# Designing a nanobody against a YCII-related domain

The target is a YCII-related domain-containing protein from Melioribacter.

Target sequence: MSRFILLYIGDGKSGDPEKDSDNYNKYMEWLGKLNKILVSPANPLKDNTIVKSDRIIENVSVTGLSGYTIIEAANIKEAAEISKGCPFLDSGGVIEIAELIQMNR

Starting nanobody, numbered sequentially along its chain: QVQLVESGGGLVQPGGSLRLSCAASGFTFSKNFMSWVRQAPGEGFEWVSSITISGNIIDGDSAKGRFTTSRDDAKNTLYLQMSNLQPEDTGVYYCATIKGFFFSDEDISWGQGTQVTVSS

This is the structural model for those sequences.
Amino acid sequence: MSRFILLYIGDGKSGDPEKDSDNYNKYMEWLGKLNKILVSPANPLKDNTIVKSDRIIENVSVTGLSGYTIIEAANIKEAAEISKGCPFLDSGGVIEIAELIQMNR
Amino acid sequence: QVQLVESGGGLVQPGGSLRLSCAASGFTFSKNFMSWVRQAPGEGFEWVSSITISGNIIDGDSAKGRFTTSRDDAKNTLYLQMSNLQPEDTGVYYCATIKGFFFSDEDISWGQGTQVTVSS
């Protein structure tokens, strides 16, 4: 089993507060069903800041990164299949997935 | 309007247990996930746990192995059973409903909280 980070890209908002609330309840249902493979649940992020060698740009995001989840799966294909079920995708979001390299020492 | 009223807090010795309750009204309780959040003196808020509409529990690090969240949709009531309490669990415990991905303060409805104090 390996660990995969699911990076939530976008803010997950449709402009309709009732629809957004329903989607978030569905997201929490999906998250709850992951149970044993859920390593780190929802992790909302704020104050995205870009650091370059010559300047800092506050409150700007290159990707629209808004949060992340960490799960366990056998491989990236399985992690992607699990992520296809995530209601964040139904609200216009995108999920970028990467494997966390485990350094056994 | 959404109203959340916590109760069941009190003074307990280390290793002790408490059961918190949250009475909810002003919204359809059975159609919303519910959360427990706490605040230690002089500190920020910490997510304790959430329970989904279907009853699945998502625990924060502080709750794992010690706290059990449950809900009774017929009574519009959320519960937190706390065991093996330690001084670091001292704080005000809030019942909350959260209505959006990666929320602002406007997306959260809170109760007034119930004080839990763990002291010998």

All structures and binding outcomes here are computed predictions, not experimental measurements.

## Round 1: Ile58 to Asp

The binder's Ile58, in the CDR2 loop, rests against the target's Leu31, Gly32 and Pro41. Is the Asp variant predicted to bind more strongly than the starting design?

Result: No, far more weakly. No reliable binding arrangement emerges, probably because a charged carboxylate is costly to bury against this nonpolar patch. The starting design remains the current lead.

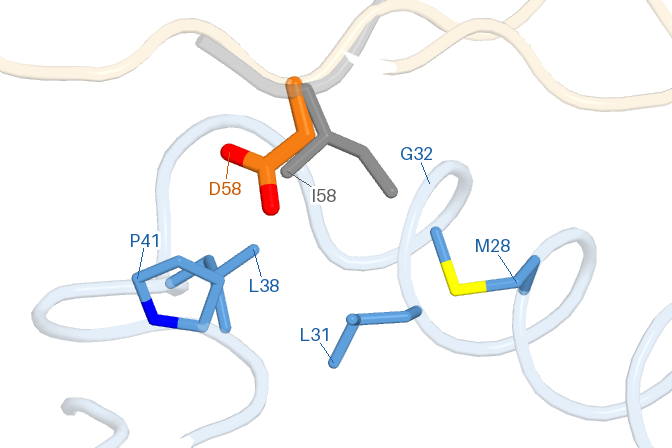
Ile58 (gray) to Asp (orange), with the variant laid onto the earlier pose and the target's Met28, Leu31, Gly32, Leu38 and Pro41 in blue. Throughout, dashed lines are the polar contacts of just the one model drawn; some don't hold up in repeat predictions, and the text doesn't count them.

## Round 2: Lys31 to Ser

Lys31, in the binder's CDR1, only grazes the target's Asn25. Will Ser let the modelled binder engage the target more strongly?

Result: No, about as strongly. Ser31 hydrogen-bonds to Asn25 through its backbone, which needs no particular side chain. The current lead keeps Lys.

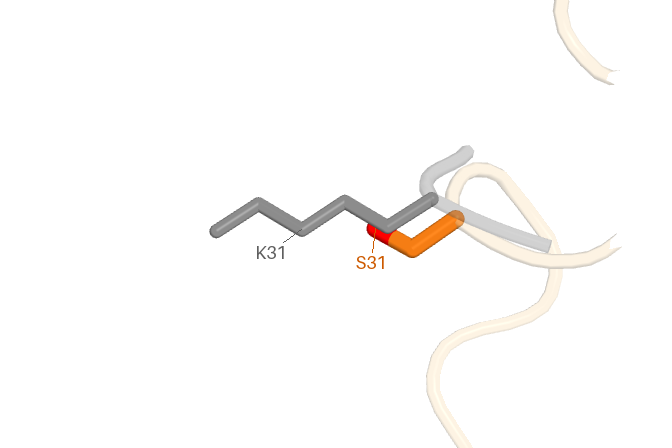
Lys31 to Ser, with no target residue near enough to draw.

## Round 3: Phe101 to Tyr

Phe101, in the binder's CDR3, nestles among the target's aromatic Tyr24, Tyr27 and Phe88. Is the Tyr variant predicted to be the better binder?

Result: Yes, predicted better, and it becomes the current lead. Tyr keeps the ring and adds a hydroxyl capable of hydrogen bonding. In this model, however, it lies against the target's Asp20 instead, so the contacts do not readily explain the gain.

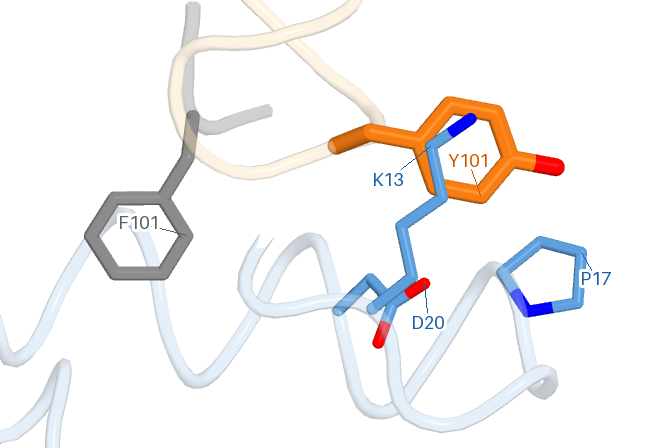
Phe101 to Tyr, with the old binder laid onto the new pose, near the target's Lys13, Pro17 and Asp20.

## Round 4: Asn56 to Leu

The binder's Asn56, in CDR2, sits against the target's Gly32. Is the Leu variant a stronger predicted binder than the current lead?

Result: Yes, stronger, and Leu56 is carried forward. It touches both Gly32 and Lys33 of the target. The binder's Lys99 also reaches target Tyr24 and its Phe103 reaches Met28, while its Ile53 loses side contact with Asn25. Leucine plausibly suits the exposed helix surface at glycine and the hydrocarbon stem of lysine.

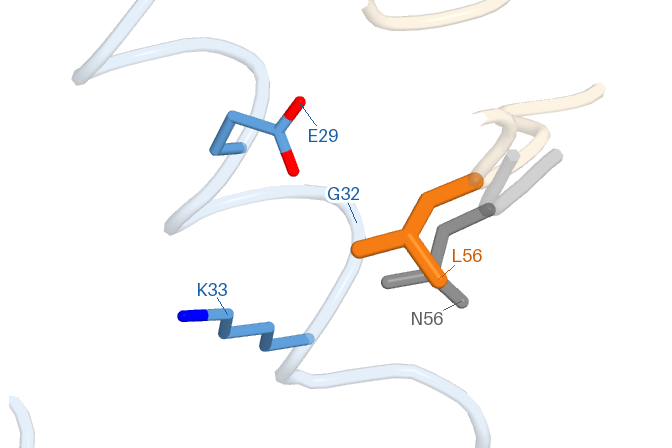
Asn56 to Leu, beside the target's Glu29, Gly32 and Lys33.

## Round 5: Phe33 to Glu

Phe33, in the binder's CDR1, covers the target's Tyr24, Asn25 and Met28, and its backbone hydrogen-bonds to Asn25. Is Glu expected to let the binder engage more strongly?

Result: No, far less strongly, so Phe stays. Glu33 keeps the backbone bond and touches Tyr24 and Met28, but the binder's Tyr101 loses the contacts with target Asn23 and Tyr24 that it makes in the current lead. A charged group is probably a poor substitute for a ring on this largely nonpolar surface.

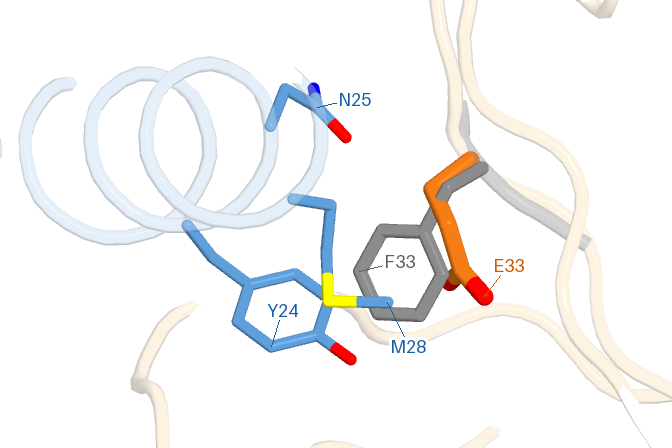
Phe33 to Glu, facing the target's Tyr24, Asn25 and Met28.

## Round 6: Phe33 to Trp

Trp puts a larger ring where the binder's Phe33 meets the target's Tyr24, Asn25 and Met28. Is this variant predicted to be the better binder?

Result: No, predicted far worse, and it is set aside. The model cannot place the binder with confidence. Aromatic character alone seems insufficient, and the double ring may be too bulky.

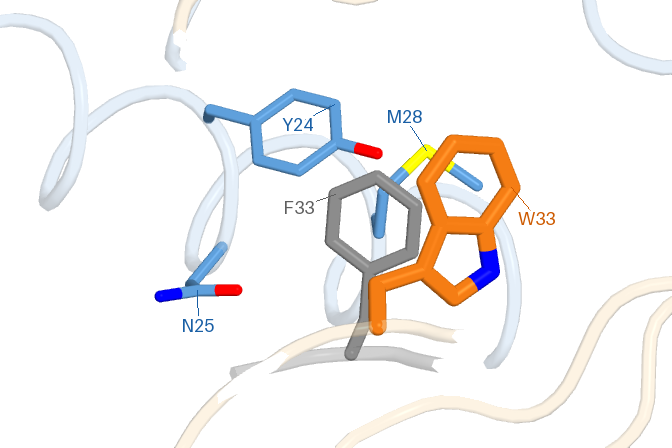
Phe33 to Trp, with the target's Tyr24, Asn25 and Met28.

## Round 7: Phe33 to Asp

Asp offers the same target residues, Tyr24, Asn25 and Met28, a short acidic side chain in place of the binder's Phe33. Is the variant predicted to bind more strongly than the current lead?

Result: No, far more weakly. Asp33 touches only Met28, and the backbone hydrogen bonds from binder Lys31 to target Asn25 and binder Ile53 to target Glu29 disappear. Together, the changes here suggest a site that needs both the size and the nonpolar face of Phe, which stays.

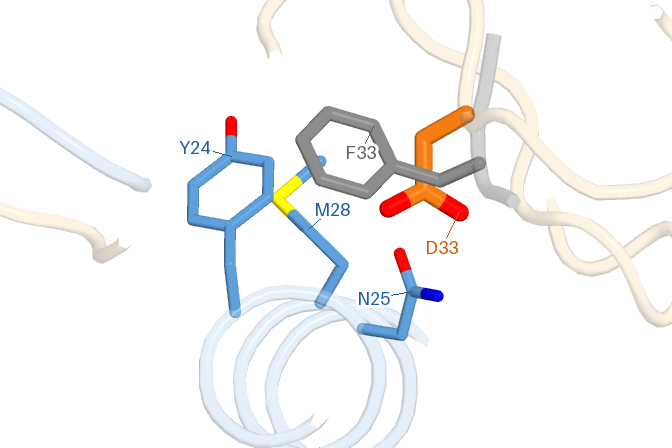
Phe33 to Asp, opposite the target's Tyr24, Asn25 and Met28.

## Round 8: Leu56 to Ile

The binder's Leu56 lies over the target's Gly32 and Lys33. Will its isomer Ile give stronger predicted engagement?

Result: No, weaker, so Leu stays. Ile56 touches the same residues, though the binder's Phe103 loses target Met28. The local contacts do not explain the drop, but branching closer to the backbone may fit less well.

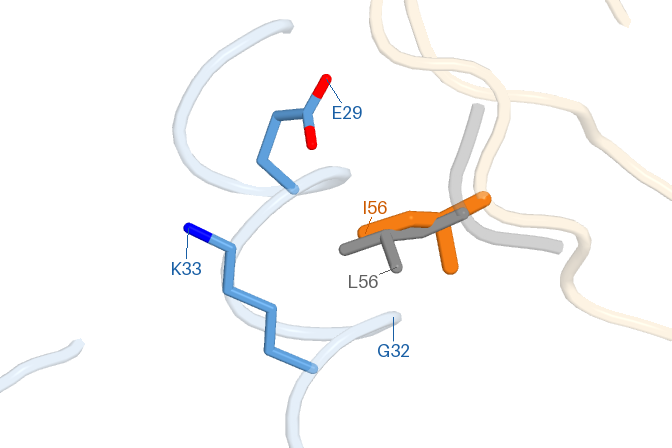
Leu56 to Ile, beside the target's Glu29, Gly32 and Lys33.

## Round 9: Gly100 to Phe

Gly100, in the binder's CDR3, just brushes the target's Tyr24. Is the Phe variant predicted to be the better binder?

Result: No, predicted far worse, and Gly stays. Phe100 reaches target Asp20, but the binder's Tyr101 loses its hydrogen bonds to target Gly12 and Asn23, and its Lys99 leaves Tyr24. The added bulk probably displaces its neighbors in the loop.

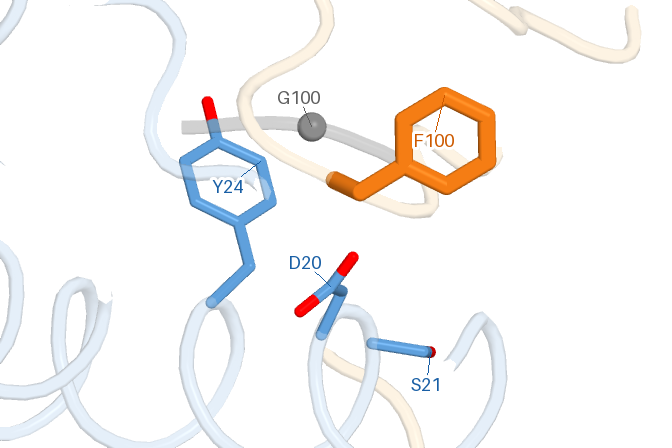
Gly100 to Phe, near the target's Asp20, Ser21 and Tyr24.

## Round 10: Tyr101 to Val

In the current lead, the binder's Tyr101 fits against the target's Gly12, Tyr24, Tyr27 and Phe88, hydrogen-bonding to Asn23 and the Gly12 backbone. Is the Val variant a stronger predicted binder?

Result: No, weaker, so Tyr stays. Val101 touches target Lys13 and Asp20 instead, and the binder's Phe102 loses target Tyr8 and Pro44. Valine seems too short to fill the aromatic pocket, and its side chain cannot hydrogen-bond.

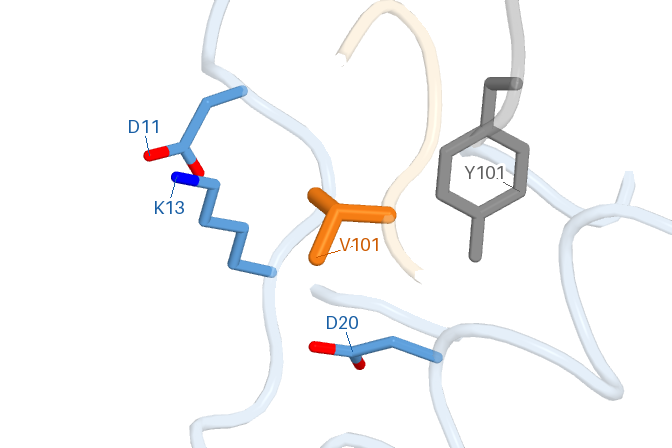
Tyr101 to Val, with the old binder laid onto the new pose, near the target's Asp11, Lys13 and Asp20.

## Round 11: Tyr101 to Met

Met is a long, flexible replacement for the binder's Tyr101, which occupies the target's aromatic pocket and bonds to Gly12 and Asn23. Is it expected to let the binder engage more strongly?

Result: No, less strongly, and Tyr is kept. Met101 retains only target Tyr24. Length and nonpolar character apparently cannot replace a flat ring with a polar tip.

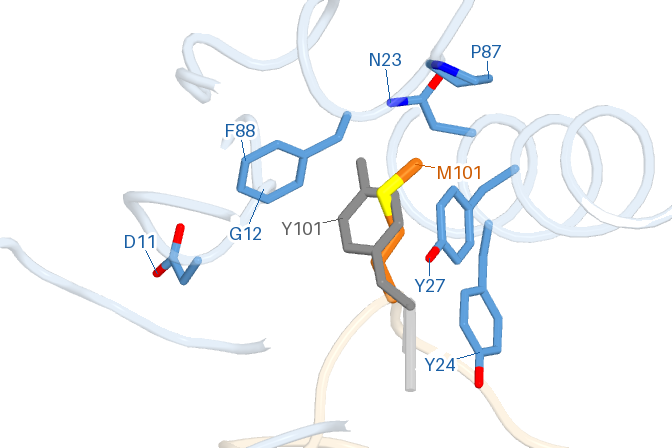
Tyr101 to Met, among target residues including Gly12, Asn23, Tyr24, Tyr27 and Phe88.

## Round 12: Asn32 to Asp

The binder's Asn32, in CDR1, now makes only glancing contact with the target's Ser21 and Asn25. Is the Asp variant predicted to be the better binder?

Result: Yes, predicted better, and it becomes the current lead. Asp32 merely skims Asn25, and the binder's Phe103 loses target Ala42, so the contacts do not account for the gain. The added charge might help indirectly, perhaps by steadying the loop.

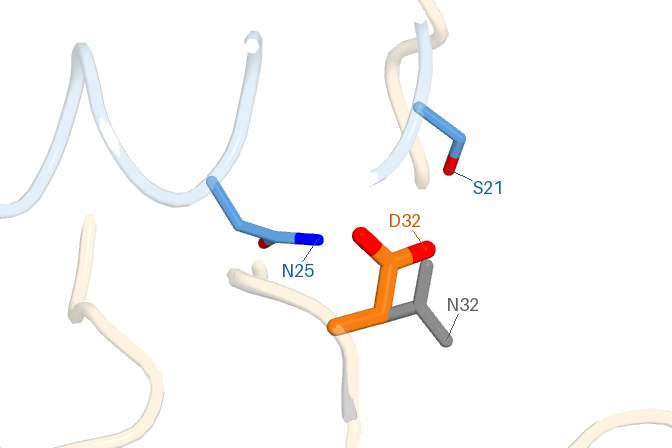
Asn32 to Asp, near the target's Ser21 and Asn25.

## Round 13: Gly100 to Val

Val adds a small branched side chain to the binder's Gly100, which lightly touches target Tyr24. Is this variant predicted to bind more strongly than the current lead?

Result: No, far more weakly, so Gly stays. Val100 presses against Tyr24, but the binder shifts, and its Tyr101 loses the bond to target Gly12. Since Phe also fares badly, the loop may need glycine's small size or backbone freedom.

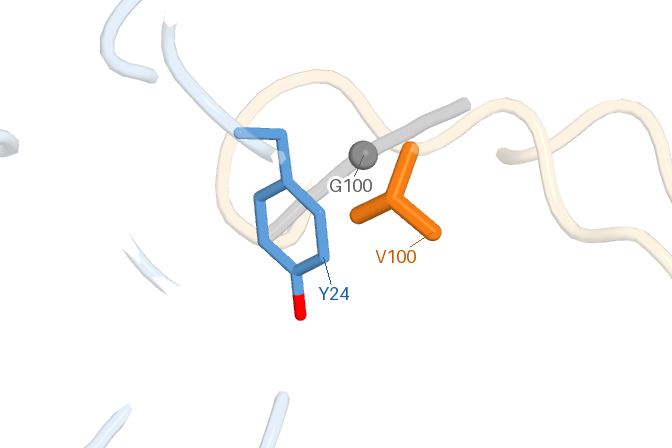
Gly100 to Val, beside the target's Tyr24.

## Round 14: Lys99 to His

Lys99, in the binder's CDR3, lies along the target's Tyr24 and hydrogen-bonds to Ser21. Will His let the modelled binder engage more strongly?

Result: No, less strongly, and Lys is retained. His99 keeps the Tyr24 contact but loses the hydrogen bond, probably because the shorter, stiffer side chain cannot reach Ser21.

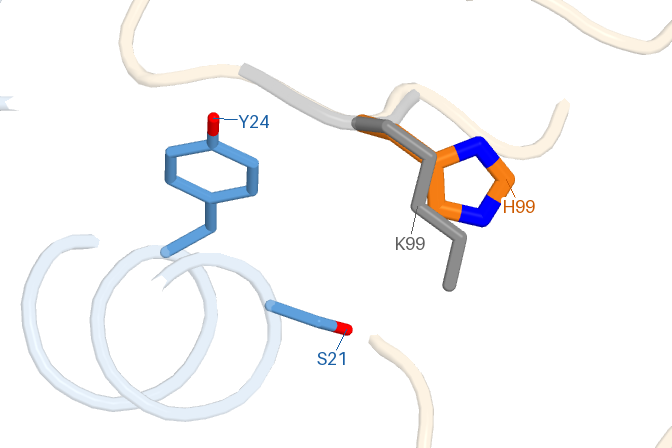
Lys99 to His, with the target's Ser21 and Tyr24.

## Round 15: Tyr101 to Thr

Thr offers a hydroxyl without a ring where the binder's Tyr101 meets the target's aromatic pocket, Gly12 and Asn23. Is this variant predicted to be the better binder?

Result: No, predicted far worse, so Tyr stays. Thr101 sits by target Lys13 and Asp20, while the binder's Phe102 picks up Tyr24 and Tyr27. A hydroxyl so near the backbone presumably cannot reach tyrosine's partners.

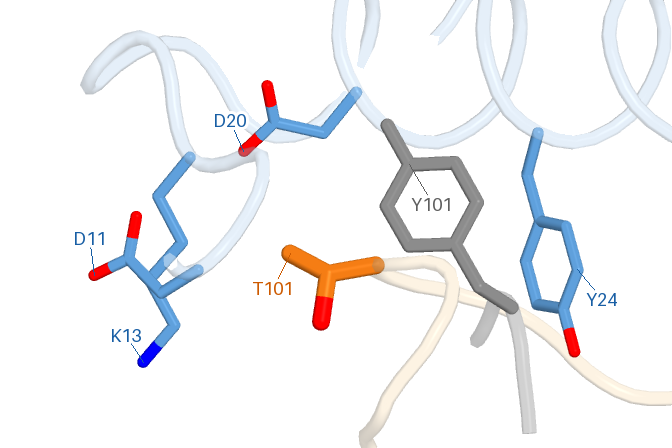
Tyr101 to Thr, with the old binder laid onto the new pose, near the target's Asp11, Lys13, Asp20 and Tyr24.

## Round 16: Ser54 to Ile

Ser54, in the binder's CDR2, hydrogen-bonds to the target's Glu29 through both backbone and side chain. Is the Ile variant a stronger predicted binder?

Result: No, far weaker, and Ser is kept. Ile54 hardly reaches Glu29, and the binder's Thr52 and Ile53 also lose their hydrogen bonds to it. Swapping a hydroxyl for nonpolar bulk likely breaks up the whole cradle around this carboxylate.

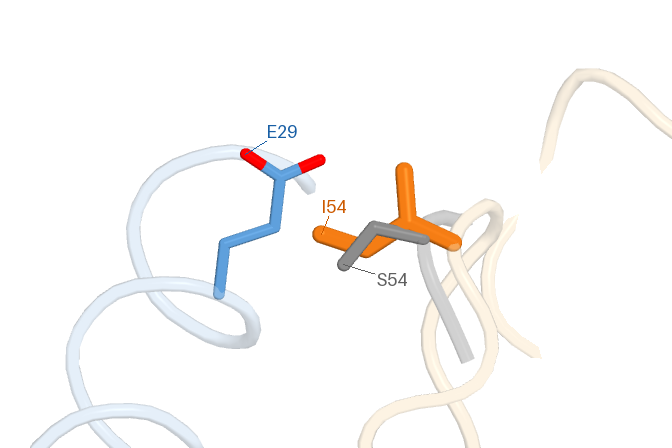
Ser54 to Ile, next to the target's Glu29.

## Round 17: Tyr101 to Val

This change returns with Asp32 now in the binder, again replacing the ring that contacts target Gly12, Asn23, Tyr24, Tyr27 and Phe88. Is Val expected to strengthen engagement in this setting?

Result: No, it is far weaker, so Tyr stays. Val101 again ends up by target Lys13 and Asp20, and the binder's pose shifts. This supports the idea that the ring anchors CDR3.

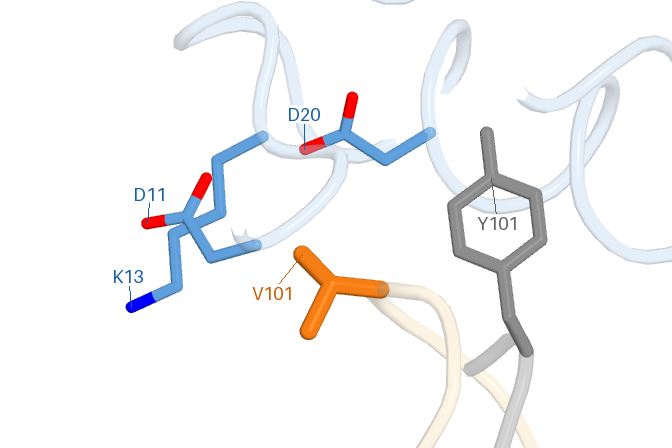
Tyr101 to Val, with the old binder laid onto the new pose, beside the target's Asp11, Lys13 and Asp20.

## Round 18: Asp32 to Gly

The binder's Asp32 has only faint contact with the target's Asn25. Is the Gly variant predicted to be the better binder?

Result: No, predicted far worse, and Asp stays. The model finds no dependable placement. Both Asn and Asp allow a docked binder, so a side chain here may help hold CDR1 in shape.

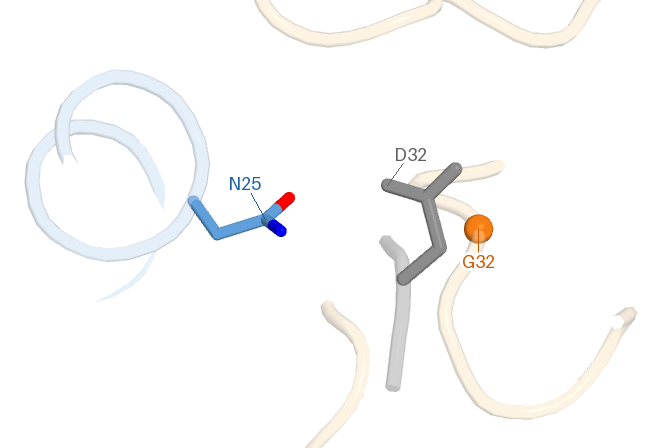
Asp32 to Gly, near the target's Asn25.

## What the predictions favor

The best design is the lead from round 12, carrying Asn32 to Asp, Asn56 to Leu and Phe101 to Tyr. It is predicted to bind far better than the starting nanobody, with a confidently modelled interface.

Final sequence: QVQLVESGGGLVQPGGSLRLSCAASGFTFSKDFMSWVRQAPGEGFEWVSSITISGLIIDGDSAKGRFTTSRDDAKNTLYLQMSNLQPEDTGVYYCATIKGYFFSDEDISWGQGTQVTVSS

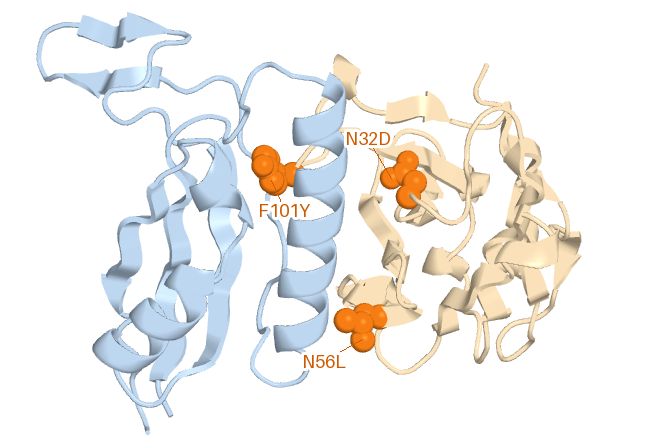
The final complex, with the target pale blue, the binder pale orange and the side chains that differ from the start as orange spheres.

Along the target's helix, the predictions favor well-fitted nonpolar side chains: binder Phe33 over Tyr24 and Met28, Leu56 over Gly32 and Lys33, and Ile58 against Leu31 and nearby Pro41. The target's Glu29 calls for hydrogen-bond donors, supplied by the binder's Thr52, Ser54 and Ile53 backbone.

In CDR3, they favor Tyr101, with its ring among the target's Tyr24, Tyr27 and Phe88 and hydrogen bonds to Gly12 and Asn23. Beside it, the binder does best with Gly100 and a long Lys99 that reaches target Ser21. Binder Phe102 against target Tyr8, Pro44, Ser66 and Gly67, Trp47 against Pro41, and Asp107 in a salt bridge with Lys13 also contribute contacts, though none is tested by a change.

The predictions argue against acids at binder positions 33 and 58, Trp at 33, Ile at 54 or 56, added bulk at 100 and loss of the ring at 101. They also favor keeping Asp32 and Gly100 despite their slight contact with the target, probably because these residues shape the loops that do the binding.